Reshaping a minibinder against a bacterial C_GCAxxG_C_C family protein

Our target is a bacterial protein of the C_GCAxxG_C_C family: MDINTYVQKAAMLRQQGYNCCQAAAAALADQTTLTEEQLYQLASGFGLGMGNMEAACGALVGVGMIAGLHCGGRGTVRLTRQISEQFRQMCGGAILCKELKGISTGKVLCPCDQCVRNAILAYFAVMG

We start from this minibinder of 89 residues: NFLLRRISIFKRILRRLIRRVTSRRARRLLEELADDLEELQIILKMTGGNIELVREEILFIAYRMERTFKELERARRRRGFFSFFFGKR

Structure prediction before any mutation:
């Protein structure tokens, strides 16, 4: 499957009312044994930096879930460290929701839909 | 502010309607809309009204609400307005 197909699927899911974690994770459903609906439900709580913008970008968390499923639950942190660093570089130097949204500066560092795209690109850059 | 006040009013109207409908499907769809409005309130409060920081978050919720409205309209057309909202189901 072409990486651009996954990126476009995530964008479509955003237009169907998925938050950033839901869109990133569910777009990669065919990389897992889980359904899109299962990933929608599982990922739902990670939007908006876990509801208060203090946590990591939900899109980054979403592809982290997919990496965990790929690895069978072990050895994943080595890979998500690499995914997170790729994501940070693509998004202008941050991974936290509040920093990406520019709450302190008043200026968006990386828009949410771009963060979803970047998370998927970072996932495949590492996972392959 | 004006947008938060409008959302609060609409949410209150939905909560009153939810208590009066007897159809489980209509109730579920109205509850989903009320939950979406609550999420919008949270987002707007966290940004101090600077909606440009969260434009895409507002949009995905708007898309979700639009899908719910379309489902309500589809169901209303099949069963009629009164039967769908106040029927036994």
């Amino acid at each position: 499957m072409d990486i651009n197909t996954y990126v476009q699927k995530a964008a479509m899911l955003r237009q169907q009312g998925y938050n950033c974690c839901q869109a990133a994770a569910a777009a990669l459903a065919d990389q897992t044994t889980l359904t899109e609906e299962q990933l929608y439900q599982l990922a739902s709580g990670f939007g908006l930096g876990m509801g208060n913008m203090e946590a990591a970008c939900g899109a980054l968390v979403g592809v982290g879930m997919i990496a965990g499923l790929h690895c069978g639950g072990r050895g994943t942190v080595r890979l998500t460290r690499q995914i997170s660093e790729q994501f940070r570089q693509m998004c202008g130097g941050a991974i936290l929701c509040k920093e990406l949204k520019g709450i302190s500066t008043g200026k968006v560092l990386c828009p949410c839909d771009q963060c979803v795209r970047n998370a998927i690109l970072a996932y495949f850059a590492v996972m392959g | 502010n004006f947008l938060l006040r409008r959302i609060s009013i609409f949410k209150r109207i939905l909560r009153r309607l939810i208590r009066r409908v007897t159809s489980r499907r209509a109730r579920r769809l109205l509850e989903e809309l009320a939950d979406d409005l609550e999420e919008l309130q949270i987002i707007l409060k966290m940004t101090g009204g600077n909606i440009e920081l969260v434009r895409e978050e507002i949009l995905f919720i708007a898309y979700r609400m639009e899908r719910t409205f379309k489902e309500l309209e589809r169901a209303r057309r099949r069963r009629g307005f009164f039967s769908f909202f106040f029927g036994k189901r």

All the structures and outcomes here are computed predictions, and none comes from an assay.

Let's look at the site. The binder's second helix rests I43 and M46 on a target loop bearing L48, N52 and M53. On its third helix, L53 and V54 meet the target's stretch from K101 to K107, E56 hydrogen bonds to the backbone of target C112 and D113, and E57 forms a salt bridge with target R14. Farther along, F60, Y63, R64 and R67 cover the target from R14 to N19.

Every swap is in the binder. Each mutant is built from and compared with the best design so far, which we'll call the reference.

After I42L/E56G/R64Q, the binder shows a large predicted loss in affinity. No reliable complex emerges, so we can only reason from the old contacts. Glycine removes the carboxylate that bonds to target C112 and D113 and tends to destabilize helices, either of which could contribute.

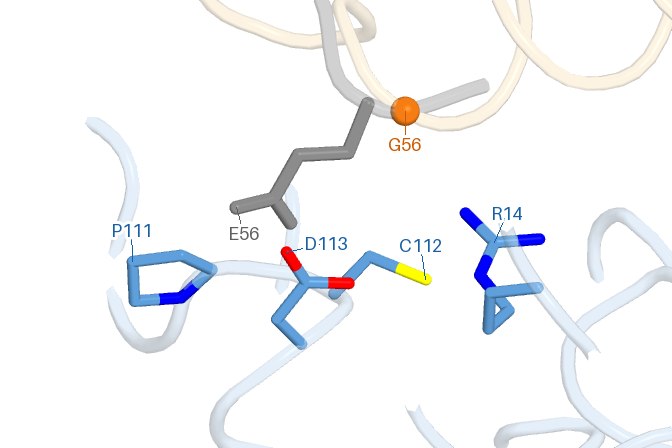
E56G is shown near target R14, P111, C112 and D113, with the old side chain in gray, the new residue in orange and target residues in blue. Throughout, dashed lines are the polar contacts of just the one model drawn; some don't hold up in repeat predictions, and the text doesn't count them.

If the binder undergoes L59R/F60T, its complex is expected to form about as readily, and we keep the reference. The phenylalanine ring lies across target R14, G17, Y18 and N19. Threonine keeps the G17 contact and hydrogen bonds to R14, while binder R64 gains a bond to the G17 backbone. These bonds may make up for the lost ring. The new R59 only grazes target D113.

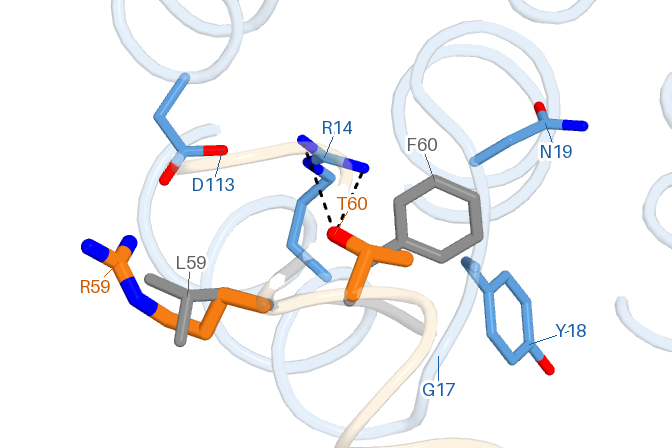
F60T and L59R are shown with target R14, G17, Y18, N19 and D113.

With I42F/R67F, the modelled hold on the target loosens. F42 settles against target L48 and N52, where isoleucine made only glancing contact with the loop. However, F67 gives up arginine's contact with target Q16, and binder M46 and R64 lose target N52 and G17, respectively. The losses seem to outweigh the added packing.

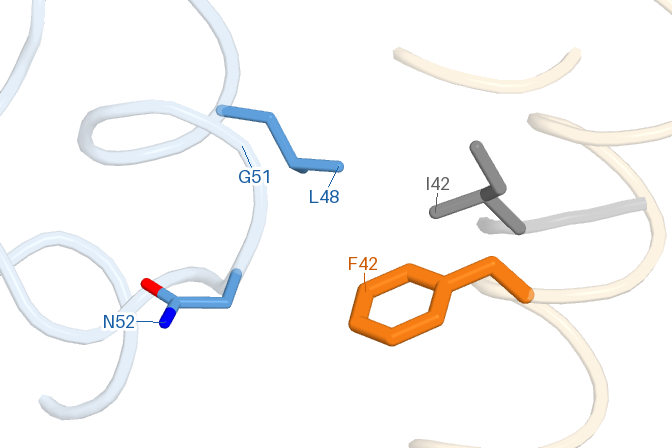
I42F appears beside target L48, G51 and N52.

Edited by V54M/E57D, the binder is predicted to bind less strongly. Aspartate, a carbon shorter than glutamate, pairs with target K101 instead of R14, and methionine loses valine's contact with K101. A negative charge at 57 may need the right reach as well.

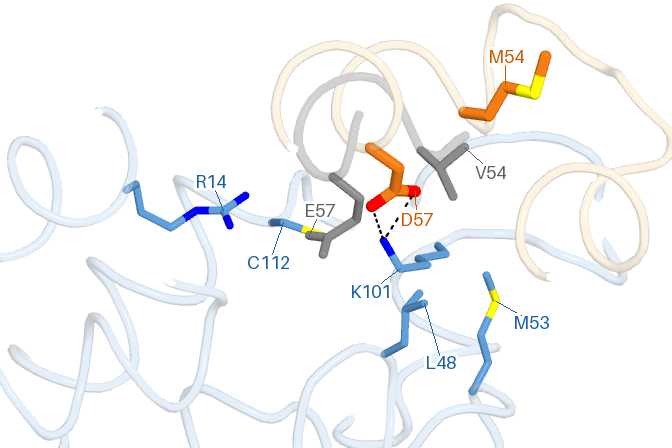
E57D and V54M are drawn among target R14, L48, M53, K101 and C112.

In the computed comparison, I42D/L53P/E57A binds far less favorably than the reference. Its placement is uncertain, but we have suspects. Proline can disrupt the helix where leucine meets target I103, G106 and K107, and alanine cannot form the salt bridge to target R14.

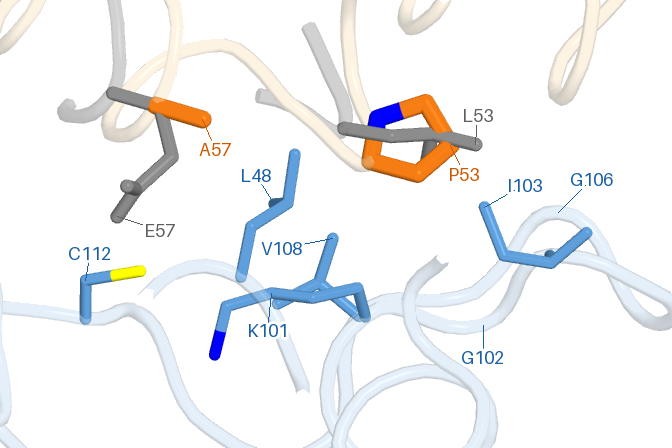
L53P and E57A are shown with target L48, K101, I103, G106 and C112.

The M46Q/Y63W mutant is predicted to be a weaker binder than the reference. Glutamine keeps target N52 and bonds to the backbone of target G51, but lets go of target M53, perhaps a poor trade of nonpolar contact for polar. Tryptophan, despite its size, simply rests on target Q15 as tyrosine does.

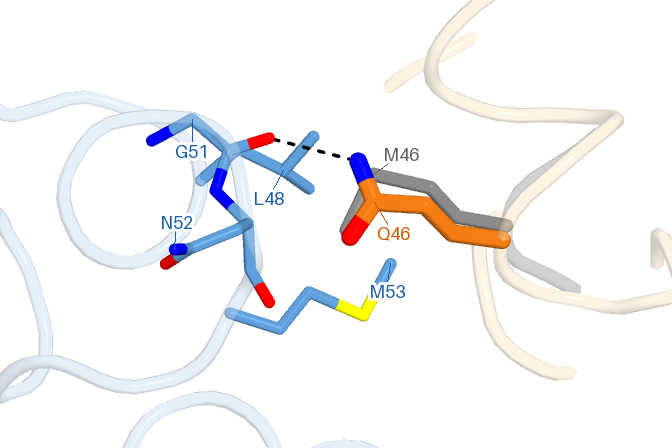
M46Q sits beside target L48, G51, N52 and M53.

After L53I/F60H/Y63N, predicted affinity falls far below that of the reference. The swaps alter side chains lying against target I103, Y18 and Q15, respectively. Without a trustworthy structure, we cannot divide the blame.

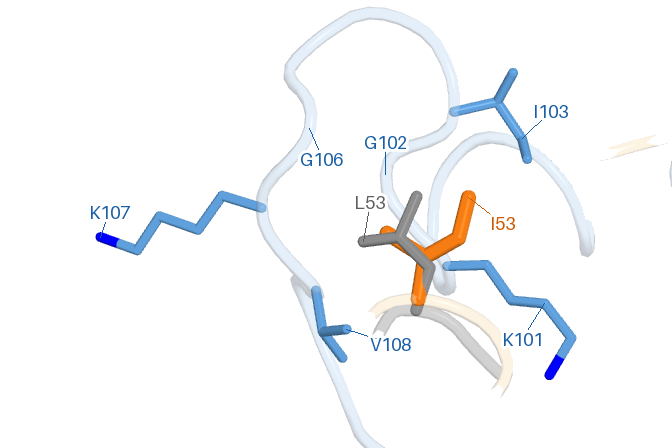
L53I is shown with target K101, G102, I103, G106, K107 and V108.

If we make M46V/N50S/R67Y, the complex is expected to form much less readily. The new contacts are uncertain. Valine may be too short to replace methionine against target N52 and M53, though losing the arginine at target Q16 could also matter.

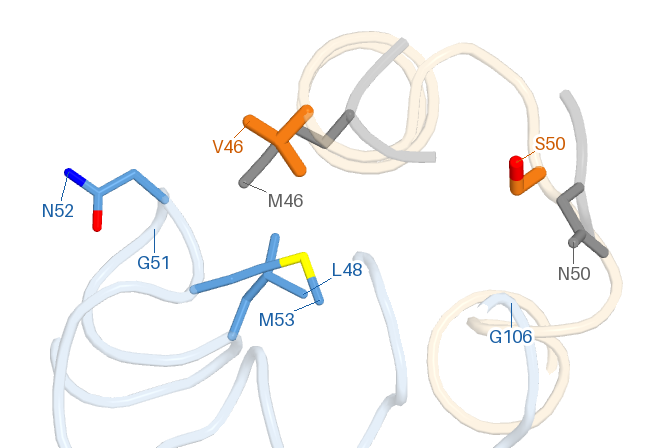
M46V and N50S appear with target L48, G51, N52, M53 and G106.

With E56V/Y63Q, the predicted hold loosens sharply, and the binder finds no convincing position. Valine's side chain cannot accept hydrogen bonds from target C112 and D113, a plausible cause, although the tyrosine against target Q15 goes too.

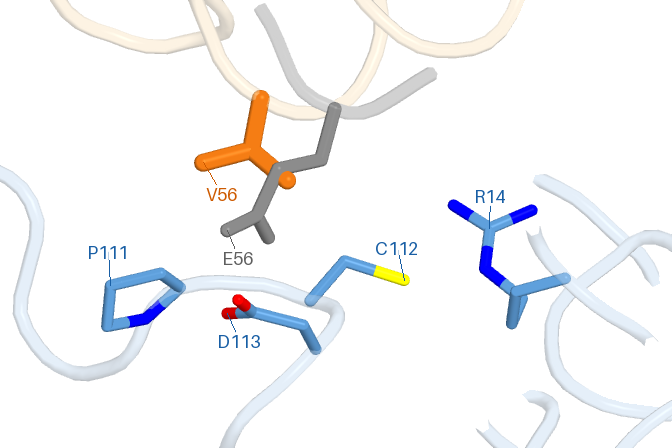
E56V is drawn near target R14, P111, C112 and D113.

Given I42G/E57Y, the binder is expected to bind much less strongly. Tyrosine lies against target G47 and L48, abandoning the salt bridge with target R14. G42 makes no lasting contact, and binder R64 leaves target G17. Aromatic packing appears to be a poor substitute for the charge pair.

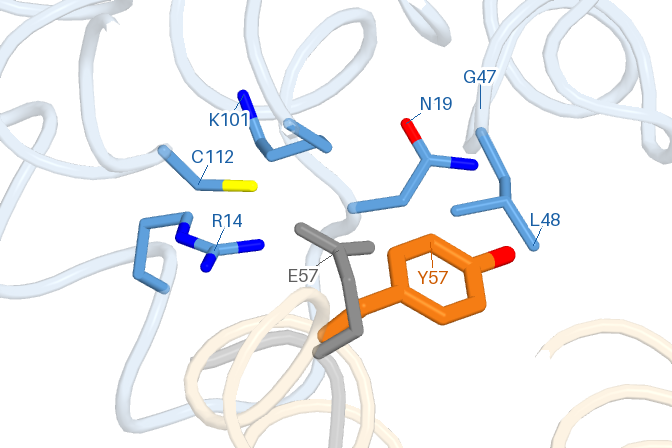
E57Y is shown among target R14, N19, G47, L48, K101 and C112.

In the modelled complex, M46G/E56K/F60Y binds less favorably than the reference. Lysine forms a salt bridge with target D113, and tyrosine hydrogen bonds to the same residue. But glutamate's bonds to the target backbone vanish, glycine gives up most of methionine's packing, and binder Y63 leaves target Q15. Matching a nearby charge apparently does not repay all that.

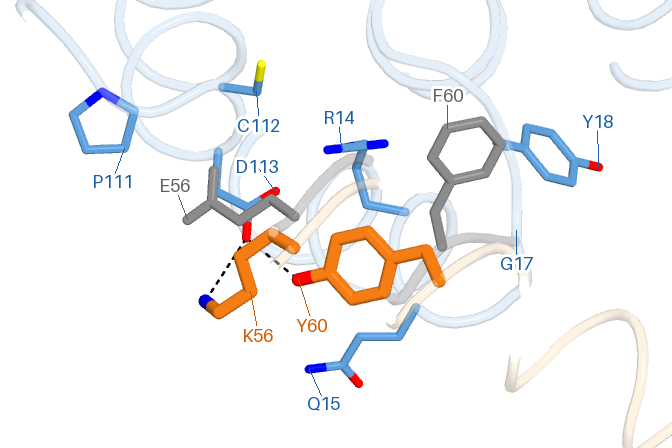
F60Y and E56K appear with target R14, Q15, G17, Y18, C112 and D113.

Built from the reference, I42L/E57W is predicted to be much the weaker binder. L42 only brushes target G51. Tryptophan reaches target N19, G47 and L48, but the salt bridge to target R14 is gone, and binder V54 loses target K101. As with tyrosine, bulk seems unable to replace charge.

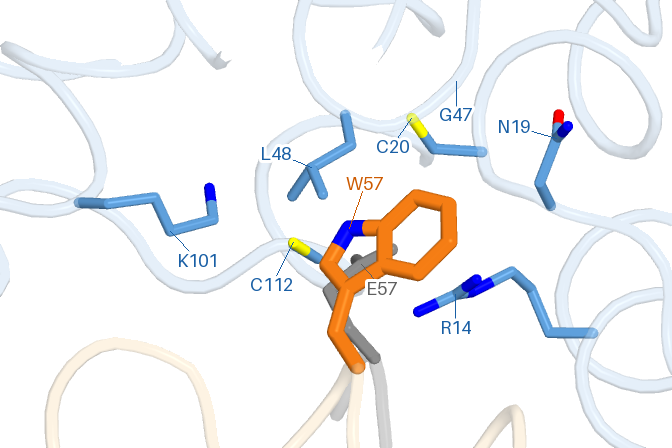
E57W is drawn among target R14, N19, G47, L48 and K101.

After E52P/E57M/R64H, the binder shows a steep drop in computed affinity. There is no dependable structure to inspect. Methionine has roughly glutamate's reach but no charge to offer target R14, which could explain the drop, though the other swaps may share in it.

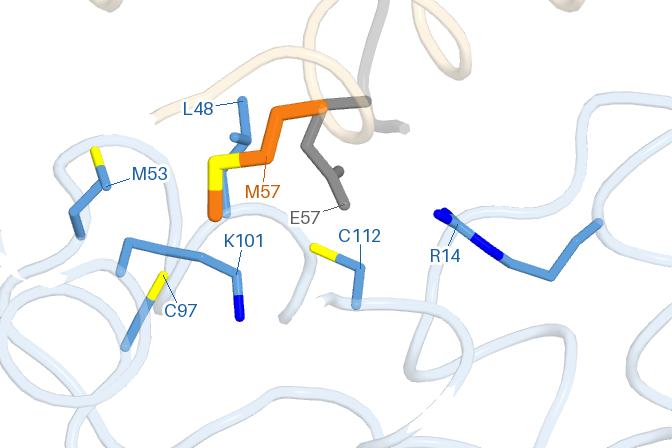
E57M is shown with target R14, L48, M53, C97, K101 and C112.

If the binder takes on F60H/R67S, its complex is predicted to form far less readily. Histidine keeps phenylalanine's neighbors and adds hydrogen bonds to target R14 and the backbone of G17 and Y18, while serine loses target Q16. These contacts do not readily explain so large a fall.

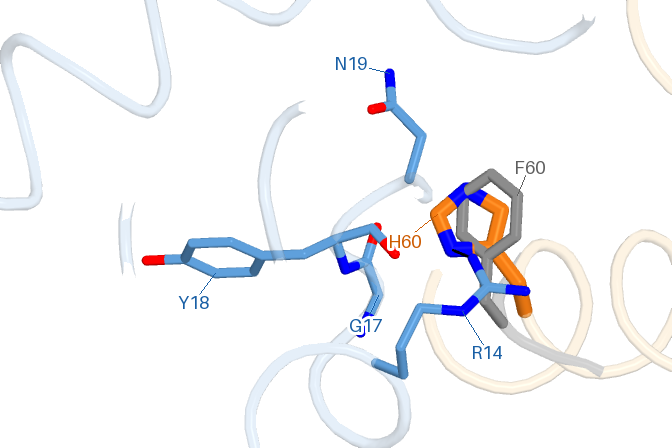
F60H sits beside target R14, G17, Y18 and N19.

With E56I/R67H, the modelled grip loosens greatly, leaving no well-defined complex. Like valine, isoleucine offers a nonpolar side chain to the backbone of target C112 and D113. That is a likely cost, but we cannot separate it from the swap at 67.

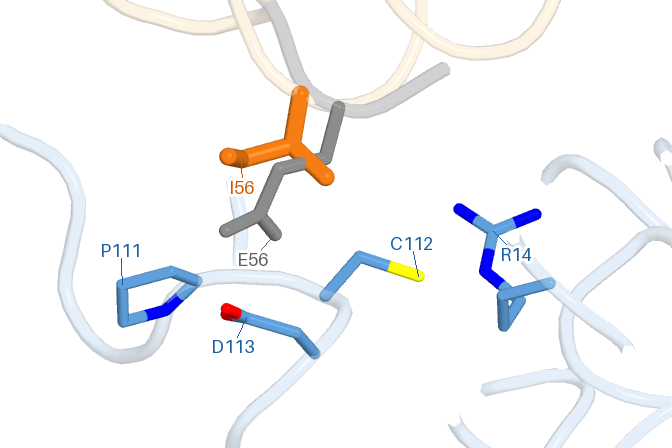
E56I appears near target R14, P111, C112 and D113.

Edited by E56D/F60L, the binder is predicted to bind less strongly. Aspartate keeps the bonds to target C112 and D113, but the contact with target P111 and the bond from its own backbone to target R14 are lost. Leucine covers target G17, Y18 and N19 but misses R14. Thinner contact with that arginine may be responsible, although binder Y63 now touches it.

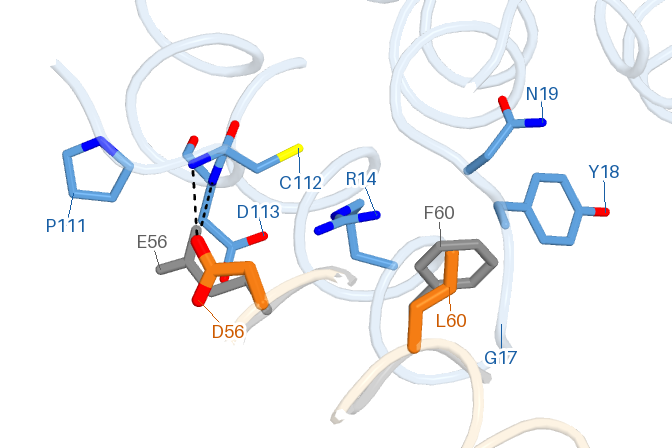
E56D and F60L are shown with target R14, G17, Y18, N19, C112 and D113.

In the modelled complex, R25E/N50R/E56D binds more favorably than the reference, which until now has been the starting design. Where asparagine only skims target G106, R50 hydrogen bonds to the backbone of target I103. D56 preserves the bonds to target C112 and D113, and position 25 has no stable contact before or after. The arginine's reach is an appealing explanation, but no mutant isolates it. All three swaps go into the new reference.

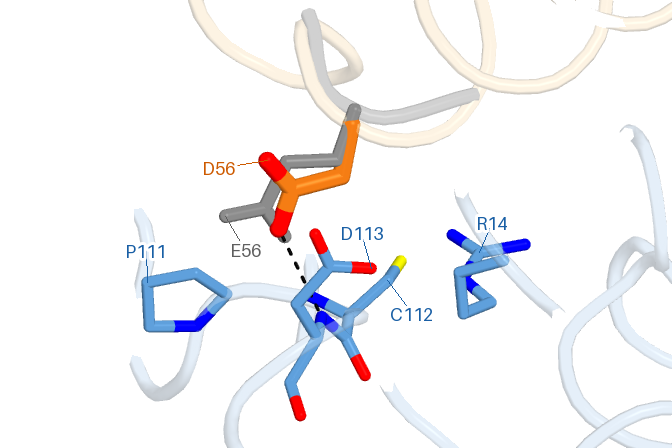
E56D is drawn beside target R14, P111, C112 and D113.

Built from that reference, L4Y/M46L is predicted to be the stronger binder. Leucine keeps methionine's contacts with target N52 and M53 and adds target L48. Elsewhere, the backbone of binder D56 bonds to target R14, and binder R64 bonds to the backbone of target G17. Leucine probably fits this loop better, although Y4, which has no lasting target contact, could help indirectly. We carry both swaps forward.

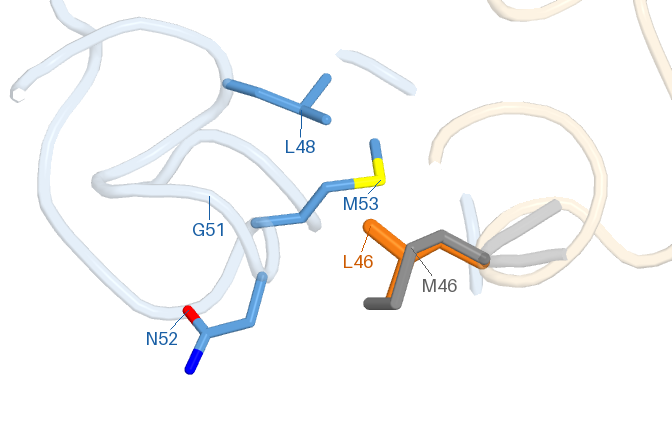
M46L is shown with target L48, G51, N52 and M53.

After I13L/F60T, predicted affinity is roughly level with the updated reference, which stays. Position 13 remains off the interface. Threonine again hydrogen bonds to target R14 and touches G17, giving up Y18 and N19. Binder L46 loses target L48, and binder D56 and R67 lose their bonds to target R14 and Q16. Threonine's own bond may offset these losses.

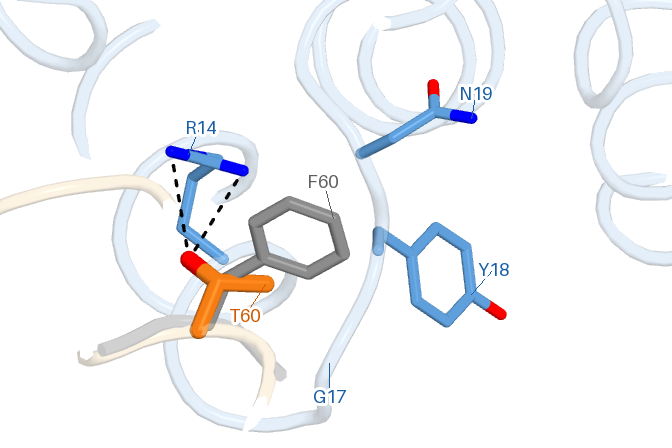
F60T appears beside target R14, G17, Y18 and N19.

The best design overall therefore carries L4Y/R25E/M46L/N50R/E56D. It is predicted to bind better than the start, with a confidently modelled interface, and here is its sequence: NFLYRRISIFKRILRRLIRRVTSREARRLLEELADDLEELQIILKLTGGRIELVRDEILFIAYRMERTFKELERARRRRGFFSFFFGKR

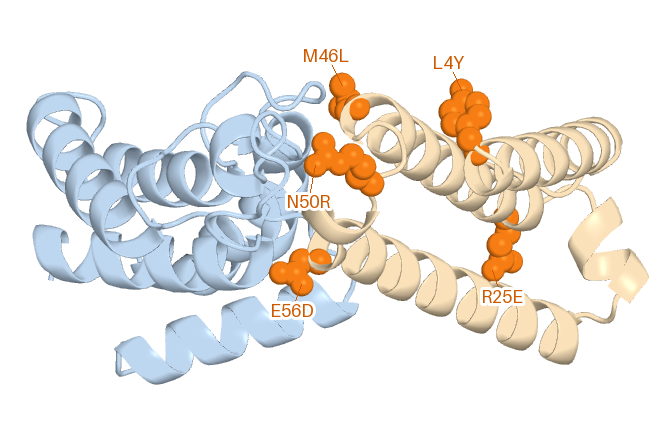
The whole final complex shows the target in pale blue and the binder in pale orange, with side chains that differ from the start as orange spheres.

So what does this target want? The swaps always come in groups, so our lessons about single positions are inferences. The predictions favor acids at binder positions 56 and 57. Glutamate at 57 reaches target R14, and every mutant replacing it fares worse. At 56, aspartate or glutamate accepts hydrogen bonds from the backbone of target C112 and D113, which seems to outweigh the like charge nearby.

Around those acids, the predictions favor nonpolar binder side chains: I43 and L46 against the target's L48 loop, L53 against target I103, and V54 against target K101. They also favor keeping binder Y63, R64 and R67 along target Q15 to G17, and arginine at 50 may help. Position 60 accepts either phenylalanine's broad packing or threonine's bond to target R14, whereas histidine, tyrosine and leucine appear only in losing mutants.

The predictions argue against glycine, lysine or branched nonpolar residues at 56, small or polar residues at 46, and proline in the third helix. Above all, they discourage buying new contacts at the price of the salt bridge to target R14 or the bonds to the backbone of target C112 and D113.